# Mutating a minibinder against a Bacillaceae protein-glutamate methylesterase

The target was a protein-glutamate methylesterase from Bacillaceae, possibly a single domain of the full protein. Its binding site was formed mainly by loops and neighbouring helices.

Target sequence: MMIERNQVNDRNGHSVIVAIGSSTGGPNALQKLFEQLPHHLSYPIVIAQHMPGHFTALLAKRLNEQFSFQIKEAQHDEVVQNGVVYIAPGGWQTTLVQKGNRAFFKITEPHQADLYHPSINTLFASTTFFNKKILVVLTGMGRDGSASLQAVKQSGGCTILAEAKESAIISGMPDAAIKTGQVDWELTHIDIGKWLHERGGSL

Starting minibinder, 83 residues: MSAWERFLEIVEEMGEDVDEEELEEFLDEFSYEELKEVLREIQRVVEEVGEEELPEHLREVIYIVMNFFEFVRFFGREAFRRQ

Computed backbone of the complex, before any changes:
């Protein structure tokens, strides 16, 4: 397949990325967040939900049936497109790579020492080449996602949101993110969806 | 007896021979609020000890509880078991 054609246009998703990390309580938080989004998205969303491979396929299928925008599992070498929500496949690591003026998914086997697959830190760290990055840390156990925040913030054009404890079923991951000092907004998962509707779609 | 204390008794009785199906049957008797309490207590333990330092059988128990919460309570028992 020819991969360099039309990479820079608005539909390629190279200029803006929304990356969401979630764990325990994540499917519910994602559903409520998505209910706030516009019917047509002008940016790509990529989700690292801590979940086994069979379950990420099920999650993607079920969410895709509920919303007007396309929701699917990310595939290796797939071009990142505006208007699509991608779920990182469970059991694998998912990163974003730049090839010319396009962004592609790279799906790789986890290293034996990796605690998480998908890793939120690994996904977030791969966003640095985008002009605008919106990182969202939702409900979950542990602290995945937090280690990558400073580097992505330093790359410029980065806004970081963390789920407020009022809506987070398990506040571990958002609390860890907040403790880094890198988070710009602490909002409920509903208000994060409204924030993305109002601001993330303006590009 | 708190949900956390009840959970700890189940885990202690199982020991290192974790039986996923048996654990799920016990968890099915917990309410949604009780499962959230258990998960919050597990988070406190994970923060104090570190995930890498937990014995493998306890990491397996935690994984089962997390999956049970997500899929049995959110997606329904049939979605979880069909796999």
């Amino acid at each position: 397949m020819m991969i360099e054609r039309n990479q820079v246009n608005d539909r390629n998703g190279h200029s803006v990325i929304v990356a969401i990390g979630s764990s325990t309580g994540g499917p519910n938080a994602l559903q409520k967040l998505f209910e706030q989004l516009p019917h047509h998205l002008s940016y790509p969303i990529v989700i690292a939900q801590h979940m086994p491979g069979h379950f990420t396929a099920l999650l993607a299928k079920r969410l895709n049936e509920q919303f007007s925008f396309q929701i699917k599992e990310a595939q290796h070498d797939e071009v990142v497109q505006n208007g699509v929500v991608y779920i990182a496949p469970g059991g694998w690591q998912t990163t974003l790579v730049q090839k010319g003026n396009r962004a592609f998914f790279k799906i790789t086997e986890p290293h034996q020492a990796d605690l998480y697959h998908p890793s939120i830190n690994t996904l977030f760290a791969s966003t640095t080449f985008f002009n605008k990055k919106i990182l969202v840390v939702l409900t979950g156990m542990g602290r995945d996602g937090s280690a990558s925040l400073q580097a992505v913030k330093q790359s410029g054009g980065c806004t970081i949101l963390a789920e407020a404890k009022e809506s987070a079923i398990i506040s571990g991951m958002p609390d860890a993110a907040i403790k880094t000092g890198q988070v710009d907004w602490e909002l409920t998962h509903i208000d994060i969806g409204k924030w993305l509707h109002e601001r993330g779609g303006s590009l | 007896m708190s949900a956390w204390e009840r959970f700890l008794e189940i885990v202690e009785e199982m020991g290192e021979d974790v039986d996923e199906e048996e654990l799920e049957e016990f968890l099915d008797e917990f309410s949604y609020e009780e499962l959230k309490e258990v998960l919050r207590e597990i988070q406190r333990v994970v923060e104090e000890v570190g995930e890498e330092e937990l014995p493998e059988h306890l990491r397996e128990v935690i994984y089962i509880v997390m999956n049970f919460f997500e899929f049995v309570r959110f997606f329904g028992r049939e979605a979880f078991r069909r796999q």

The target's loops presented S23 to G25, H50 to P52, Y116, M141, I169 and I170, while its helices supplied P27, N28 and a largely hydrophobic surface from F55 to L63. The binder met this site chiefly with helices 3 and 4. All structures and binding effects here were predicted by a model, and experiments might show otherwise. Each mutant was built on and compared with the working design, meaning the best one so far.

## F69→L

Predicted binding was weaker with F69→L in binder helix 4. The phenylalanine had rested against target T24 and I169, and the smaller leucine may have been unable to bridge them. The mutant could not be placed reliably, so its contacts offered no check on that idea. F69 stayed.

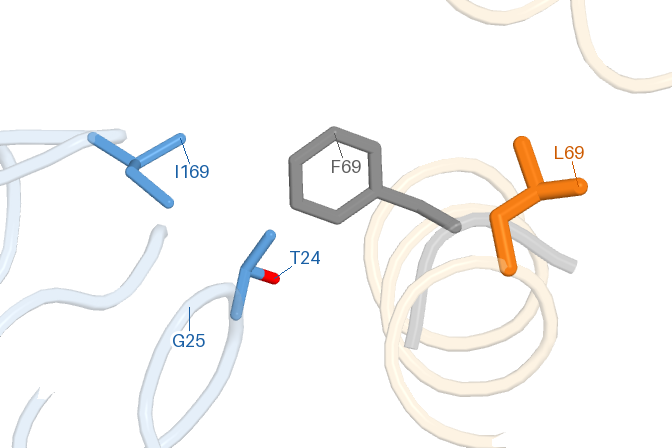
F69→L beside target T24, G25 and I169, with the old side chain gray, the new one orange and target residues blue. These views use one predicted model apiece and draw its polar contacts as dashes; the text goes by what most predictions agree on, which may be fewer bonds.

## Y63→L

Y63→L, also in helix 4, left predicted binding about the same and was not adopted. The tyrosine had only grazed target P52, and leucine made no consistent contact, so there was apparently little to lose.

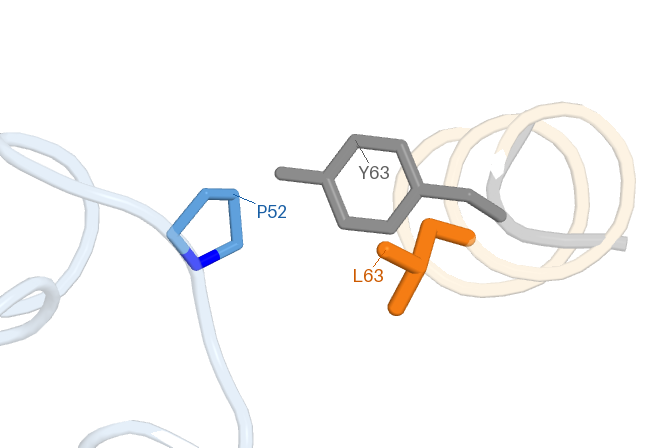
Binder Y63→L near target P52.

## Y32→G

In helix 3, Y32→G was predicted to diminish binding greatly and was dropped. The tyrosine's faint contact with target I169 did not explain so large a loss, and the mutant had no dependable placement. Glycine favors helices poorly and leaves a gap where a ring stood, so the binder's own fold may have suffered.

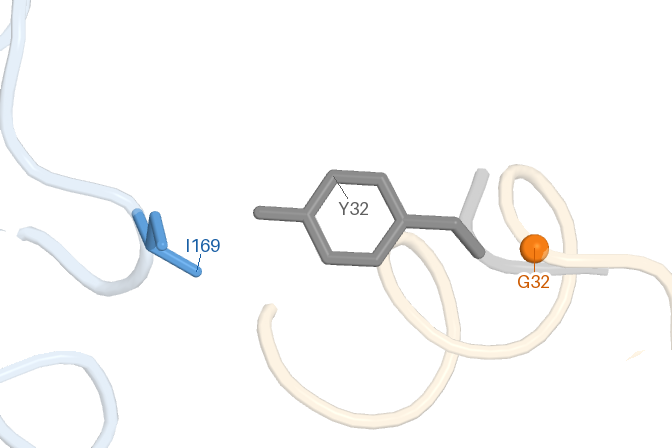
Binder Y32→G near target I169, with the mutant laid onto the earlier design's pose.

## R40→K and V46→L

Together, R40→K and V46→L made no appreciable difference to predicted binding. Binder R40 had hydrogen-bonded to the backbone of target I169, whereas lysine merely brushed I169 and I170. The longer L46 sat more fully against target M141, and binder E51 gained contact with target Y116. Gains and losses may have cancelled, and neither mutation was kept.

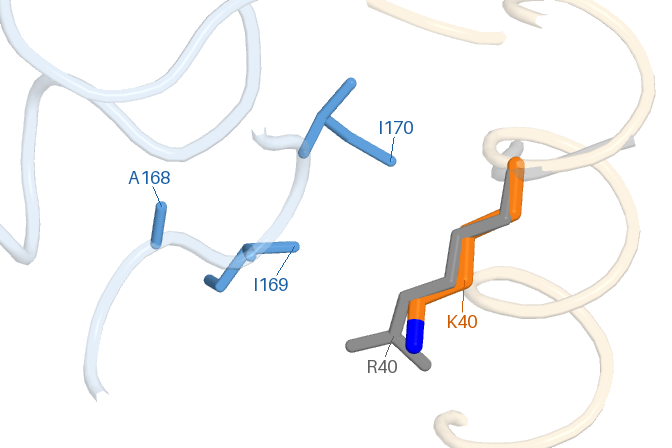
Binder R40→K beside target A168, I169 and I170.

## E70→V and Q83→R

Predicted binding became far weaker with E70→V and Q83→R, and the pair was rejected. Binder E70 had lain against target T24 and P27 and hydrogen-bonded to the G25 backbone, while the terminal Q83 had touched target H54. The mutant's position on the target was uncertain. Valine's side chain cannot form that hydrogen bond, though this mutant alone could not assign blame.

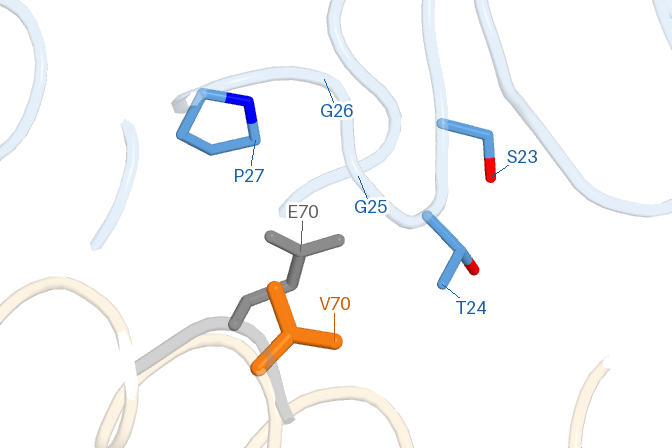
Binder E70→V beside target S23 to P27, with the mutant laid onto the earlier design's pose.

## E70→L

On its own, E70→L was predicted to diminish binding, so the working design stood. Again no trustworthy bound arrangement emerged. Leucine is close to glutamate in size but offers exposed backbone no polar partner, which suggested that hydrophobic bulk was insufficient here.

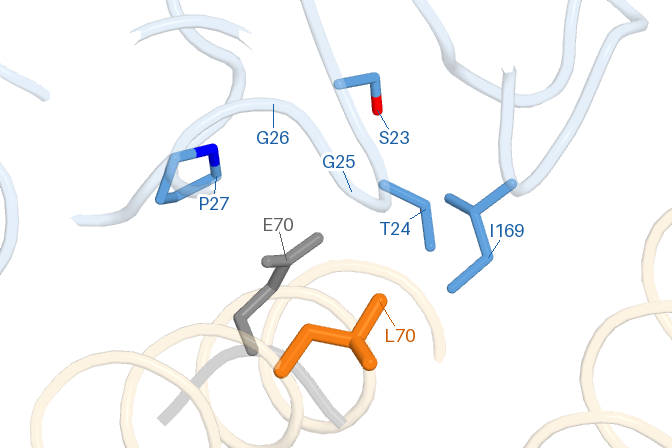
Binder E70→L with target S23 to P27 and I169.

## F74→S

Predicted binding held roughly steady after F74→S, which was not retained. The ring had leaned on target P27 and N28, while serine only skimmed P27 and R62. Elsewhere, contacts with target I169, I170 and G172 were lost and others with M141, Y116 and F55 appeared, perhaps compensating for the missing ring.

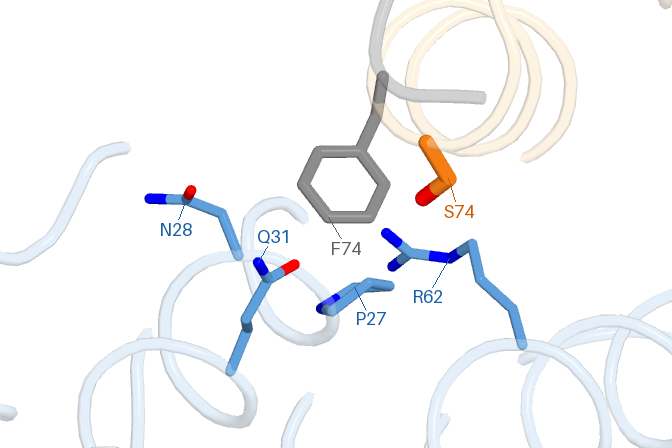
Binder F74→S among target P27, N28, Q31 and R62.

## E70→N and Q83→R

The combination of E70→N and Q83→R was predicted to boost binding greatly, and both entered the working design. Binder N70 hydrogen-bonded to the backbone of target S23 as well as G25, and still met P27. R83 lightly touched target F55, replacing the glutamine's contact with H54. Binder E51 and F74 gained contacts with target Y116 and L63 respectively, while binder F75 lost target L59.

Asparagine's amide can both donate and accept hydrogen bonds, which plausibly suited this loop. The earlier valine mutant also carried R83, so asparagine clearly outperformed valine, but the gain over the working design could not be divided between the two mutations.

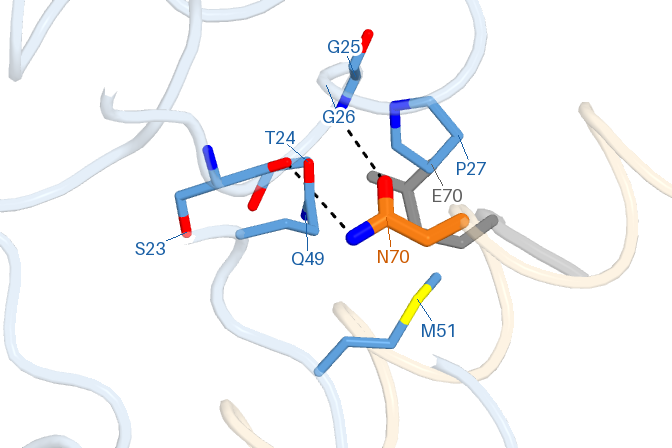
Binder E70→N with target S23 to P27, Q49 and M51.

## Q43→I

With Q43→I in helix 3, predicted binding was far weaker, and glutamine was kept. Isoleucine touched target M141 in addition to the I170 that glutamine had met, but binder L39, E51 and N70 lost contacts with target T24, Y116 and P27 respectively. The branched side chain may have nudged the binder out of register.

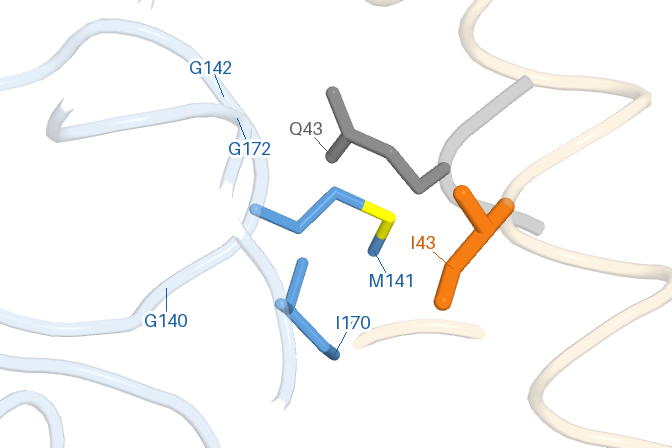
Binder Q43→I near target G140 to G142, I170 and G172.

## R83→D

Reversing the terminal side chain's charge with R83→D made predicted binding much weaker, so R83 remained. Arginine had just reached target F55, and aspartate found no lasting partner. That small difference did not account for the outcome, although longer-range electrostatics might have contributed.

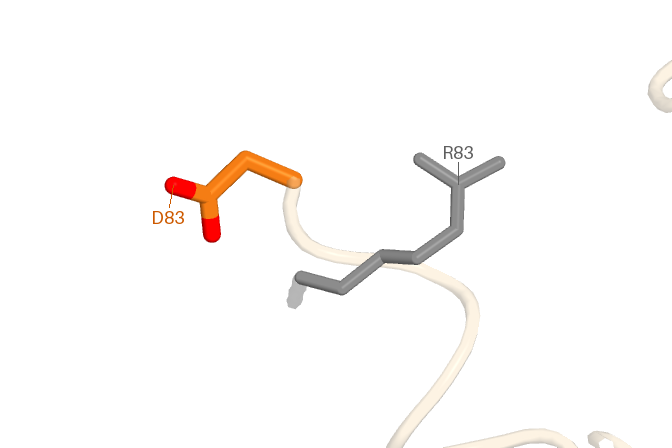
Binder R83→D, with the old binder laid onto the new pose and no target residue close enough to be drawn.

## Y63→W

Predicted binding was stronger with Y63→W, which was carried forward. Where tyrosine had scarcely reached target P52, tryptophan spread across H50, M51 and P52, although binder K36 lost contact with target I169. The larger ring system probably covered a surface that neither tyrosine nor leucine could reach well.

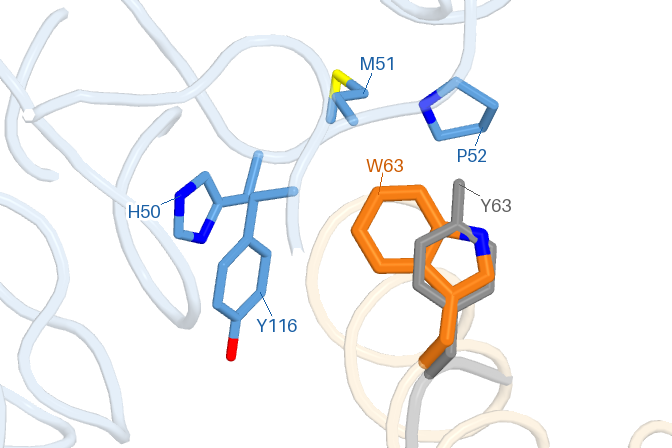
Binder Y63→W beside target H50, M51, P52 and Y116.

## R73→T

R73→T in helix 4 was predicted to boost binding and joined the working design. Arginine had simply lain against target N28, whereas threonine hydrogen-bonded to it through both backbone and side chain. Binder W63 also gained contact with target Y116. A short side chain bearing a hydroxyl may have matched the nearby amide better than a long, flexible one.

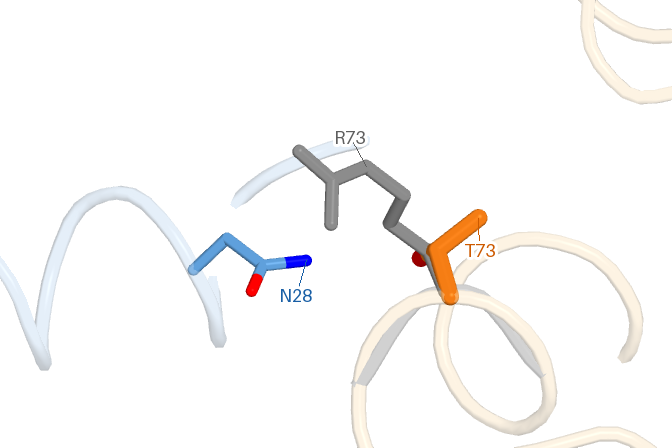
Binder R73→T next to target N28.

## L39→I

Swapping isomers with L39→I left predicted binding essentially unchanged, and leucine stayed. Isoleucine preserved the contacts with target T24 and I170 and added M141. Either hydrophobic shape seemed adequate here.

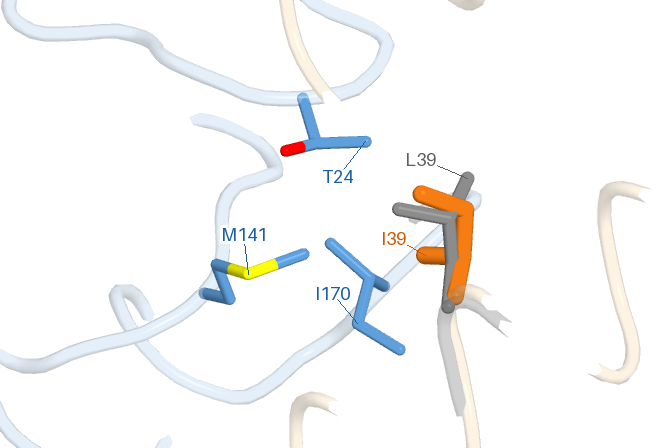
Binder L39→I among target T24, M141 and I170.

## N67→A and F69→L

The mutant carrying N67→A and F69→L had far weaker predicted binding and was discarded. Binder A67 kept target P52 but lost F55, and binder L69 kept target T24 but lost I169. Binder M66 shifted from target M141 to T24 and H50, while binder W63 and F71 lost target Y116 and L58 respectively. Shrinking both side chains may have unsettled helix 4. F69→L had been unfavorable in the starting design, but N67→A was never tested alone.

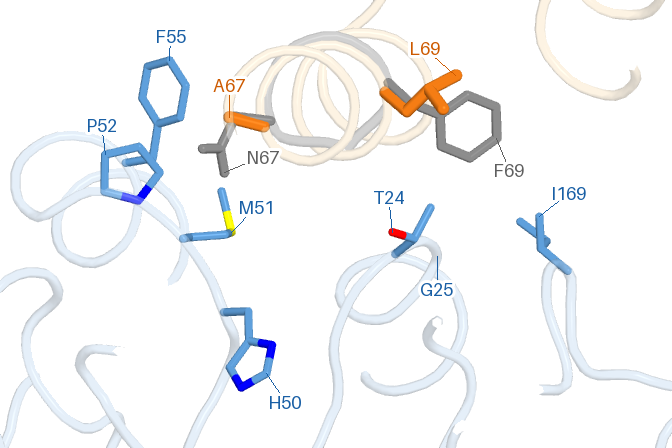
Binder N67→A and F69→L with target T24, G25, H50 to P52, F55 and I169.

## F74→E

F74→E was predicted to diminish binding and was not taken up. By then the ring touched target P27, N28, Q31, L59, R62 and L63. Glutamate formed a salt bridge with R62 but gave up N28, Q31 and L63, and binder T73 lost a hydrogen bond to target N28. Since serine had been tolerated earlier, the cost may have come from placing charge beside leucines, or from the ring's broader role in this later design.

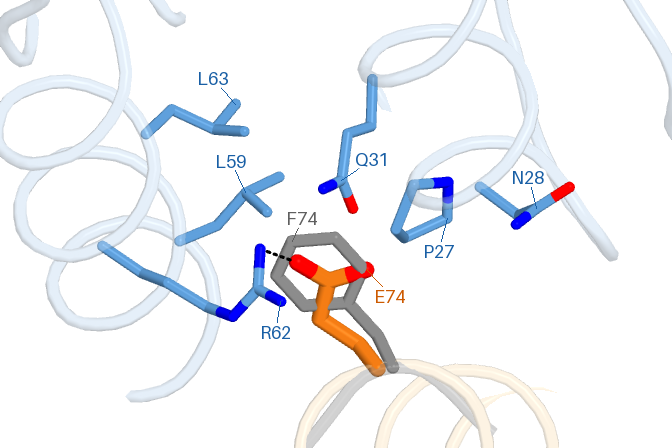
Binder F74→E among target P27, N28, Q31, L59, R62 and L63.

## The resulting design

The best design carried Y63→W, E70→N, R73→T and Q83→R. Its predicted binding was far stronger than that of the start, and its interface was modelled with confidence.

Final sequence: MSAWERFLEIVEEMGEDVDEEELEEFLDEFSYEELKEVLREIQRVVEEVGEEELPEHLREVIWIVMNFFNFVTFFGREAFRRR

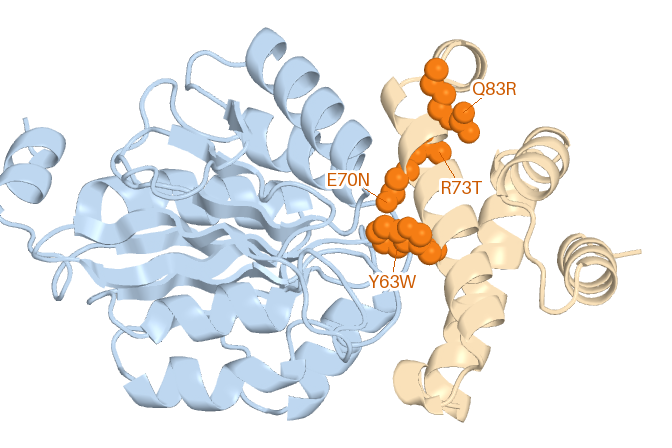
The whole final complex, with the target pale blue, the binder pale orange and side chains that differ from the start as orange spheres.

## What this target wants from a binder

The predictions favored a helix 4 that combined aromatic coverage with short polar side chains. Binder W63 covered target H50 to P52, F69 spanned target T24 and I169, and F71, F74 and F75 lay along the target's helical surface. Between them, asparagine at binder position 70 paired with the target's S23 and G25 backbone, and threonine at 73 with target N28. On helix 3, the predictions accepted leucine or isoleucine at 39 and preferred glutamine to isoleucine at 43, facing target M141 and I170. At position 83, they strongly preferred arginine to aspartate.

The predictions disfavored aliphatic side chains at binder position 70, glycine at 32, leucine at 69 and glutamate at 74. An added contact or salt bridge did not by itself ensure stronger predicted binding, particularly when other contacts were lost along the way.